Biochemist: The target is a hemerythrin-like domain-containing protein from Pontibacterium: MASLSDDSLTHYWQQVRDTFAEELYTHFLQEEEGFGAVLEGGLKQRFLSDHVQLRDLLQKTDRASILLFAECLKAHVRFEERELFGWLEQHHSRLLAEAFISHS

The starting nanobody, numbered sequentially, is: QVQLQESGGGLVQAGGSLRLSCAASGSPLFLMDVDWDRQAPGKQRELVATITILGRTNYADSVKGRFTISRDNAKNTVYLQMNSLKPEDTAVYYCNAEPLFRIGGVSRYWGQGTQVTVSS

A model of the two together, with the target as the first chain:
Amino acid sequence: MASLSDDSLTHYWQQVRDTFAEELYTHFLQEEEGFGAVLEGGLKQRFLSDHVQLRDLLQKTDRASILLFAECLKAHVRFEERELFGWLEQHHSRLLAEAFISHS
Amino acid sequence: QVQLQESGGGLVQAGGSLRLSCAASGSPLFLMDVDWDRQAPGKQRELVATITILGRTNYADSVKGRFTISRDNAKNTVYLQMNSLKPEDTAVYYCNAEPLFRIGGVSRYWGQGTQVTVSS
């Protein structure tokens, strides 16, 4: 028997959605309005498409979608750390500094 | 209710190996940062190893190169592979986890511990 059943995982995810979904959607929107306005080209496309995918997956409660959400979230955070924040620091360093202060 | 259960402890000769398991019920460990701590008799609890949700690992200096933390999402389990064990590794080992999403206000879950004893 798997240590975490599909029913338990679905129940857990429903609790996550009930508790945090609105905050997550608001957070994505705030990032889009702040960073999205200054991003260009492929960075902008990746940043926005990741948020669309994460929003879509958050609404689903099956095991496969929850696992994919976790993988997409990990990939998005790595993209931010490795590519996005370096570009923002180089081109828009004050905006990045303000975002860290506001999001503490 | 989320519960963490450690297993894999026991008695081993110095230079030997053990693999500890931390299995979770009620919540997915792949959405948690997981630590292994240990506490020897009469000593303060110390952090041994961490694995983050992103898969980044960190180790105490005393165990670097000998211990490896890993995660198996399908089994909802985190492991601590302990090689080249020394008598000073003797302790109760605890897993504990910080969830990404704090359901019910809980910031960290703790296991009950598993005894590791390394004899000379």

Structural biologist: All structures and outcomes here are computed predictions, not measurements.

Biochemist: Does L31I, in CDR1, leave predicted binding unchanged from the start?

Structural biologist: No, it drops sharply. Leu31 rests against target Tyr12, Trp13 and Ala70, whereas the variant has no reliable pose. Isoleucine branches nearer the backbone and may fit less well.

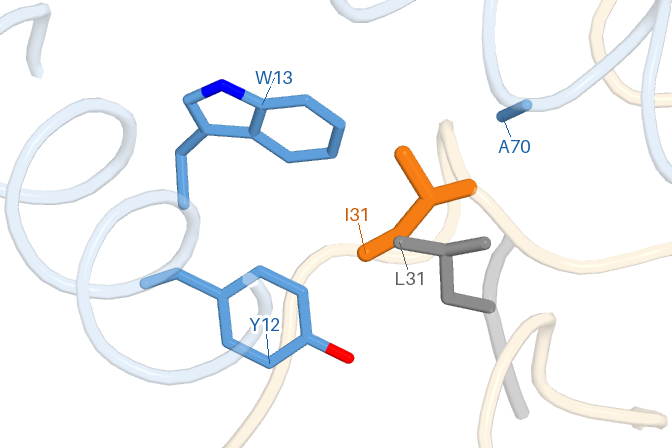
L31I beside target Tyr12, Trp13 and Ala70, with the old side chain gray, the new orange and target residues blue. Dashes in these pictures mark polar contacts in a single prediction; the text follows the consensus of the predictions, so the two can differ.

Biochemist: What is the expected affinity change for R56M with I103T?

Structural biologist: A large decrease, with no dependable pose. CDR2's Arg56 forms a salt bridge with target Glu81, and CDR3's Ile103 contacts target Gln15, Val16 and Phe20. Losing either the charge or the hydrophobic surface could matter.

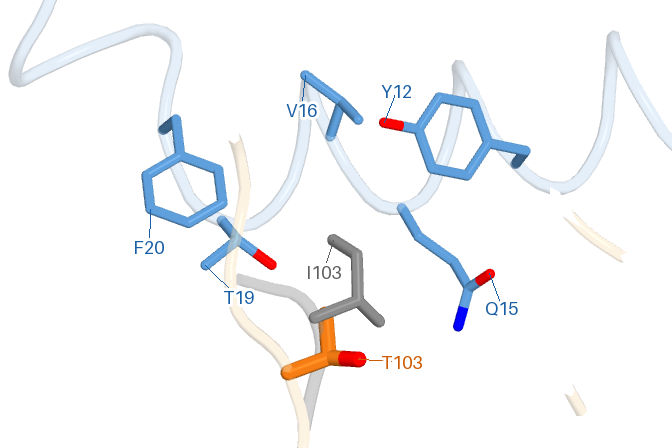
I103T overlaid on the earlier pose, near target Gln15, Val16 and Phe20.

Biochemist: Is F30L with R102F a predicted gain, loss or neutral?

Structural biologist: A large loss. CDR1's Phe30 lies against target Leu67 and Ala70, while CDR3's Arg102 grazes target Phe20. The variant finds no convincing placement, and neither replacement can be singled out.

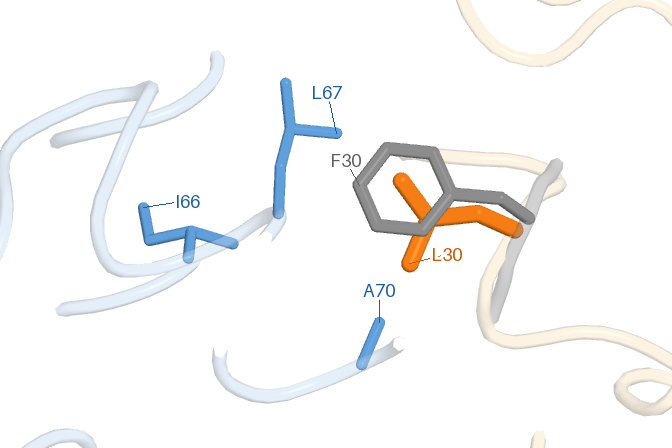
F30L overlaid on the earlier pose, near target Leu67 and Ala70.

Biochemist: In which direction does L54M with R56S push predicted binding?

Structural biologist: Essentially nowhere, so the start remains the running best. In CDR2, Met54 keeps leucine's contacts with target Lys74 and Val77 and its backbone hydrogen bond to Arg78, adding packing there. Ser56 gives up the bridge to target Glu81, which therefore seems dispensable in this pairing.

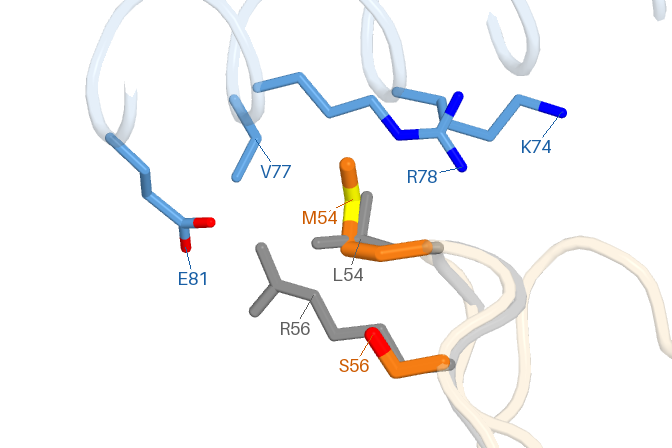
L54M and R56S with target Lys74, Val77, Arg78 and Glu81.

Biochemist: Which way does modelled binding move with R102I alone?

Structural biologist: Downward. Both side chains only brush target Phe20, so the effect looks indirect. Binder Leu54 loses target Val77 and the hydrogen bond to Arg78, whose positive charge now sits near binder Arg56.

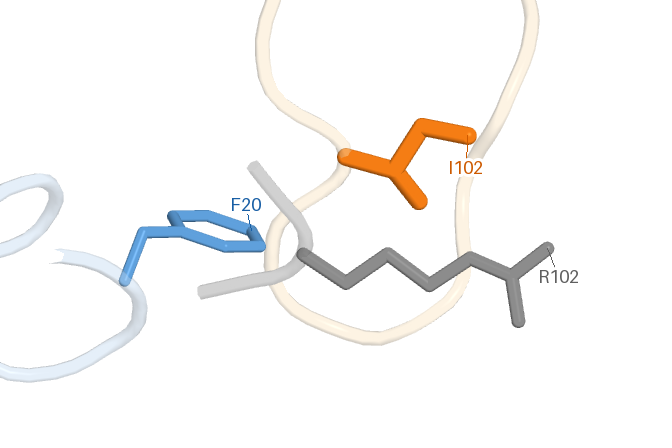
R102I beside target Phe20.

Biochemist: Briefly, what is the expected effect of P28G?

Structural biologist: Greatly diminished binding. CDR1's Pro28 nestles against target Leu4, Leu9 and Tyr12, and with glycine no trustworthy pose emerges. Removing the ring probably costs both packing and loop rigidity.

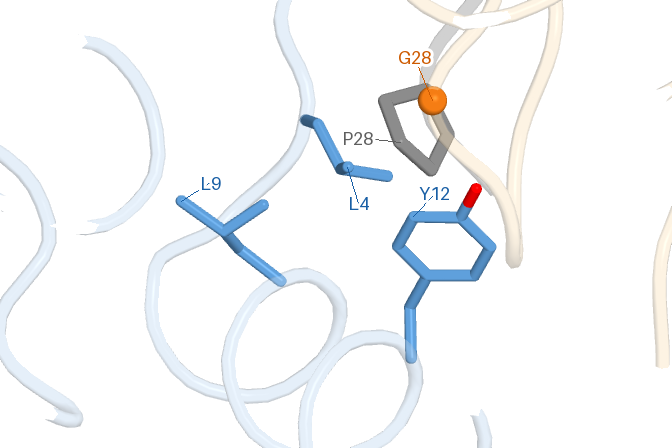
P28G with target Leu4, Leu9 and Tyr12.

Biochemist: Does F30M with F101L leave predicted binding unchanged?

Structural biologist: No, it falls steeply, and the pose is uncertain. CDR3's Phe101 spans target Trp13, Val16, Phe20 and Leu24. Leucine may underfill that hydrophobic patch, though binder position 30 changes too.

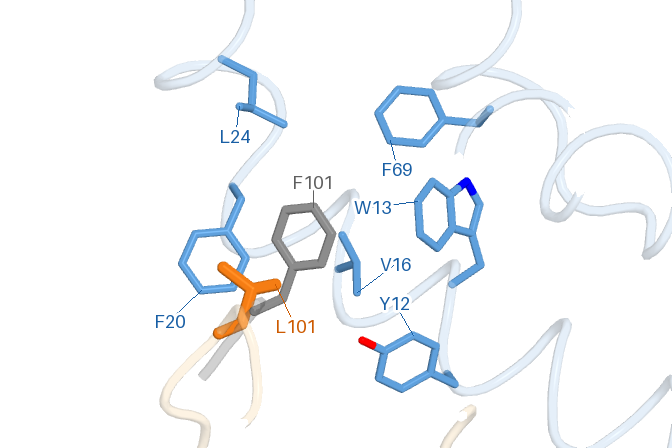
F101L overlaid on the earlier pose, near target Trp13, Val16, Phe20 and Leu24.

Biochemist: What affinity change is expected for S27E with G55E?

Structural biologist: An increase, making this the running best. CDR1's Glu27 contacts target Tyr12, as serine does. In CDR2, where glycine has no steady contact, Glu55 just reaches target Lys74 and Arg78. Charge attraction may help, but neither replacement is isolated.

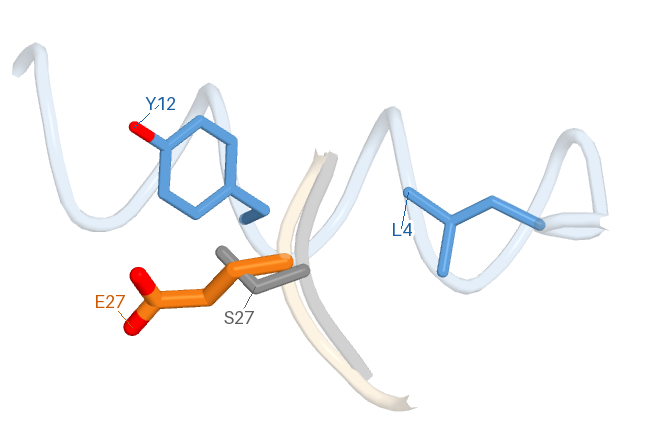
S27E near target Leu4 and Tyr12.

Biochemist: How would you label P28Y, F30L and I53Y together: predicted gain, loss or neutral?

Structural biologist: A large loss. Tyr28 hydrogen-bonds to the backbone of target Ser8 but abandons Leu4 and Leu9, and Leu30 loses target Leu67. CDR2's Tyr53 keeps isoleucine's contact with target Lys74. The whole pose shifts, perhaps to accommodate the bulk at 28.

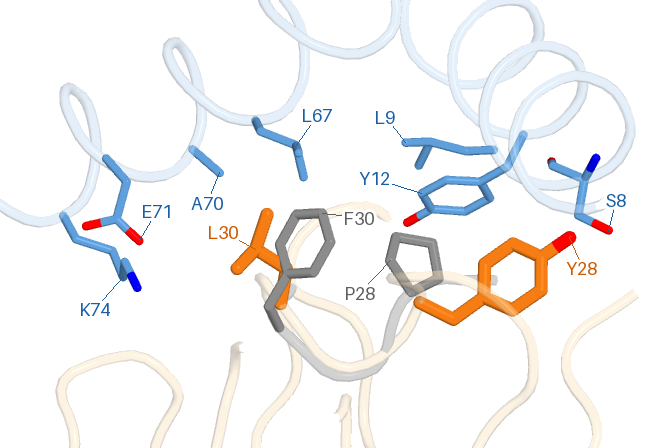
P28Y and F30L near target Ser8, Tyr12, Leu67 and Ala70.

Biochemist: Where do G26L, I53Y and I103L push predicted binding?

Structural biologist: Upward, and all three join the running best. CDR1's Leu26, like glycine, only skims target Leu4, Ser8 and Tyr12, and Tyr53 still meets target Lys74. Leu103 adds target Val16 to its Tyr12 and Gln15 contacts, a plausible but unisolated benefit.

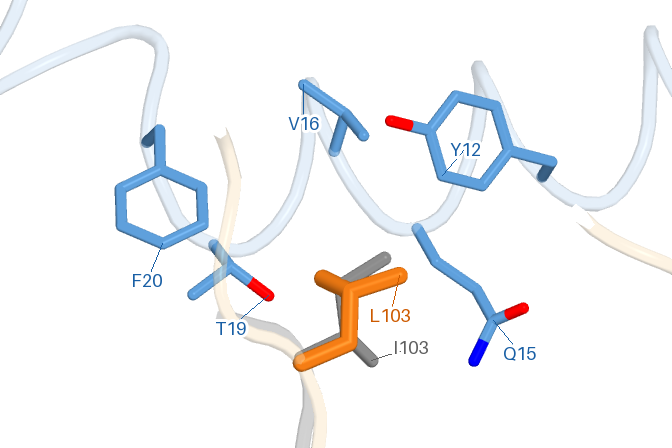
I103L with target Tyr12, Gln15 and Val16.

Biochemist: Which direction does computed binding move with F30A?

Structural biologist: Upward, so Ala30 is carried forward. It gives up target Leu67 and scarcely reaches Ala70. However, binder Leu31 gains target Trp13, binder Phe101 gains target Phe69, and binder Tyr53 trades target Lys74 for Leu73. Removing bulk apparently lets the other side chains settle better.

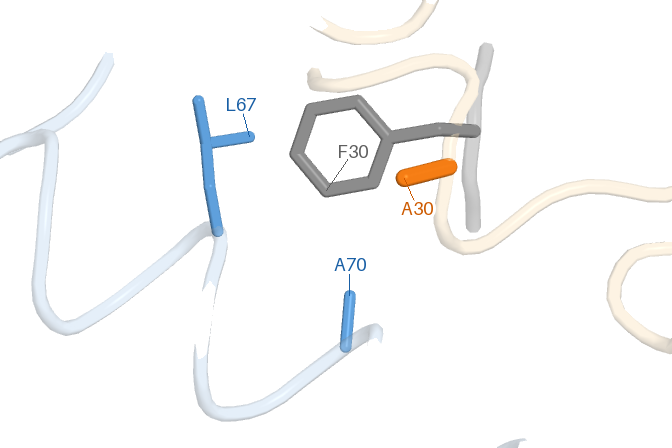
F30A beside target Leu67 and Ala70.

Biochemist: In short, what is expected of L100E, F101W and L103Q in CDR3?

Structural biologist: Much weaker binding, with a shifted pose. Position 100 moves from grazing target Leu73 to contacting Phe20. Trp101 loses target Trp13, Leu24 and Phe69, and Gln103 leaves leucine's partners to brush target Thr19. Added polarity and a larger ring could both disturb this hydrophobic surface.

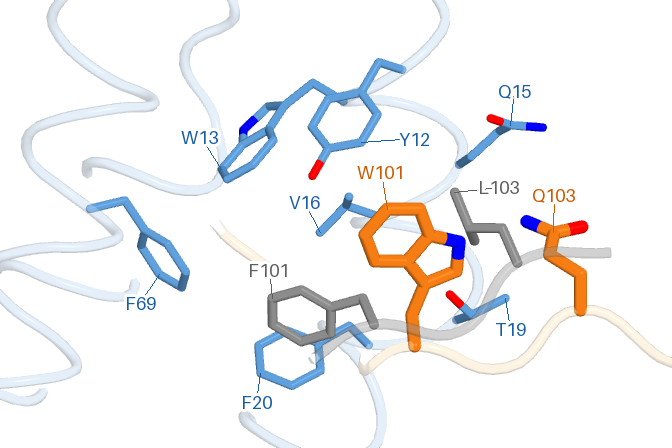
F101W and L103Q near target Tyr12, Trp13, Val16, Thr19 and Phe20.

Biochemist: Does P28I with N58K leave predicted binding unchanged?

Structural biologist: No, it goes down. Ile28 keeps target Tyr12 but loses Leu4 and Leu9. In CDR2, neither asparagine nor lysine at 58 steadily touches the target, so suspicion falls on position 28.

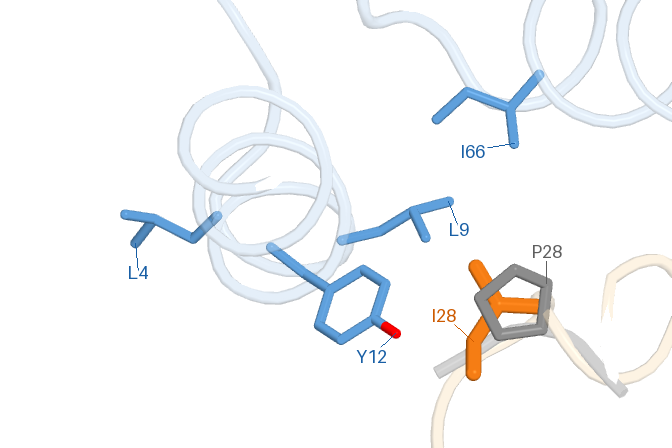
P28I with target Leu4, Leu9 and Tyr12.

Biochemist: What is the expected affinity change for F101D?

Structural biologist: A large decrease, and no credible pose. Phe101 fits among target Trp13, Val16, Phe20, Leu24 and Phe69. Aspartate would likely shed that packing and put a charge among hydrophobic side chains.

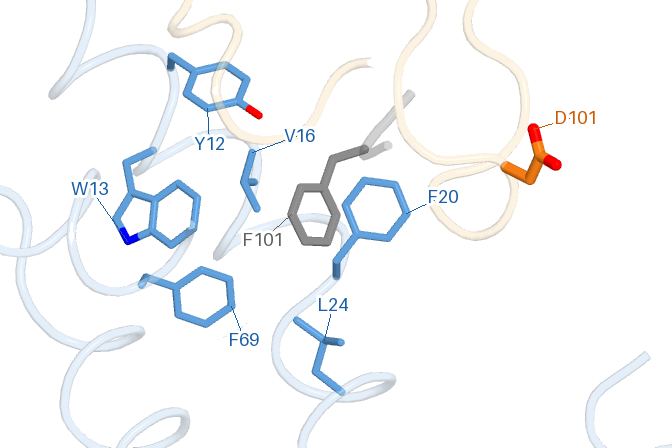
F101D overlaid on the earlier pose, near target Trp13, Phe20 and Phe69.

Biochemist: Predicted gain, loss or neutral for R56L, L100M and F101A?

Structural biologist: A large loss, without a reliable pose. Leu56 cannot bridge to target Glu81, and Met100 replaces a marginal contact with target Leu73. The likeliest cause is Ala101, which removes the ring, though it is not isolated.

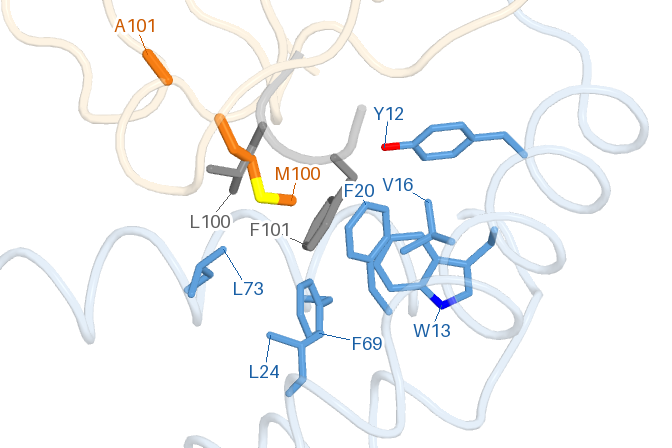
F101A and L100M overlaid on the earlier pose, near target Trp13, Phe20 and Leu73.

Biochemist: Which way do L31I, L54I and R56K push modelled binding?

Structural biologist: Downward. Ile54 retains leucine's contacts and adds packing on target Arg78, and Lys56 preserves the bridge to target Glu81. Ile31 loses target Trp13, which may explain the decline, given how L31I fares alone.

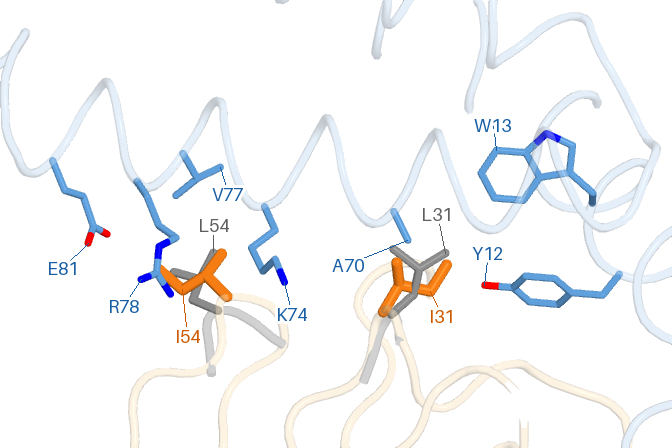
L54I and L31I near target Trp13, Ala70, Val77 and Arg78.

Biochemist: Where does predicted binding move with Y53I and F101Y?

Structural biologist: Far downward, with no settled pose. Ile53 replaces a ring touching target Leu73, but earlier designs dock with isoleucine there. I therefore suspect Tyr101, whose hydroxyl would enter the target's hydrophobic patch.

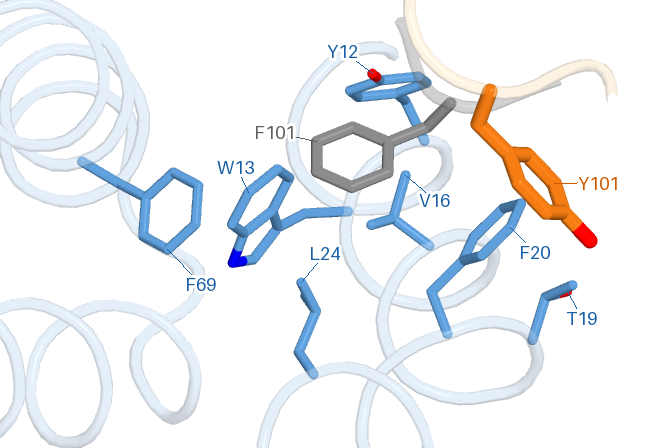
F101Y overlaid on the earlier pose, near target Trp13, Phe20, Leu24 and Phe69.

Biochemist: The short answer, then: what is expected of P28I alone?

Structural biologist: Diminished binding, so this replacement needs no help from N58K to do harm. Ile28 again loses target Leu4 and Leu9, and framework Asn76 of the binder also loses target Leu4. New contacts from binder Val2 and Leu26 evidently fail to compensate.

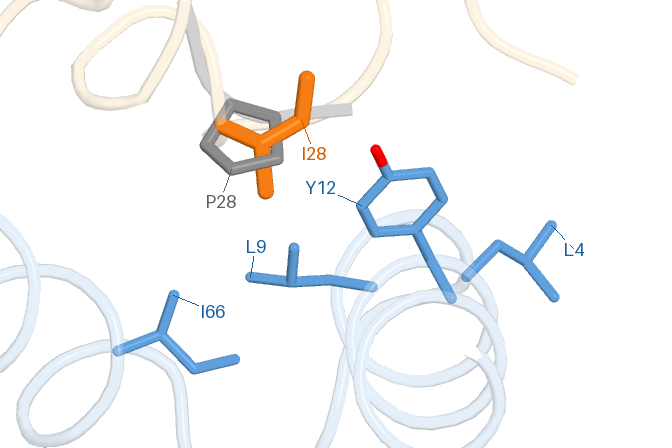
P28I alone, with target Leu4, Leu9 and Tyr12.

Biochemist: Which design is best overall?

Structural biologist: The one carrying G26L, S27E, F30A, I53Y, G55E and I103L, predicted to bind far better than the start, with a confidently modelled interface: QVQLQESGGGLVQAGGSLRLSCAASLEPLALMDVDWDRQAPGKQRELVATITYLERTNYADSVKGRFTISRDNAKNTVYLQMNSLKPEDTAVYYCNAEPLFRLGGVSRYWGQGTQVTVSS

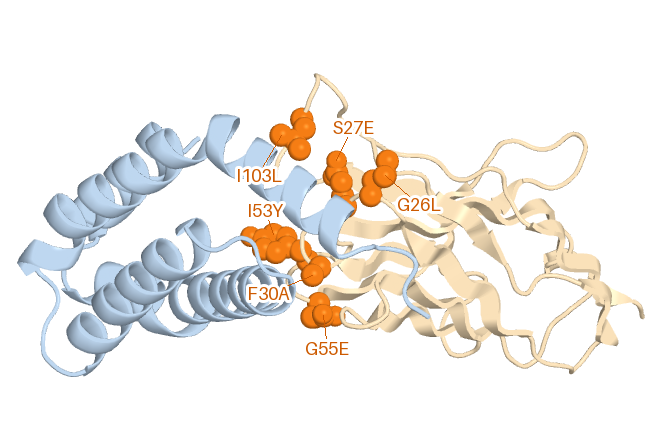
The final complex, target pale blue and binder pale orange, with side chains that differ from the start as orange spheres.

Biochemist: What does this target want from a binder?

Structural biologist: The predictions favor hydrophobic side chains of particular shapes against its helices. Binder Phe101 fills the patch around target Trp13, Phe20 and Phe69, Pro28 covers target Leu4, Leu9 and Tyr12, and Leu31 meets target Tyr12, Trp13 and Ala70. Leucine appears to suit 103, beside target Val16, and alanine beats phenylalanine at 30.

In CDR2, Tyr53 and Leu54 supply packing, with a backbone hydrogen bond from 54 to target Arg78. Glu55 and Arg56 form salt bridges with target Lys74 and Glu81 respectively, though the second seems negotiable.

The predictions argue against replacing Pro28 or Phe101, and against isoleucine at 31 or 102. Polar side chains at 103 also look risky, although they appear only alongside other replacements.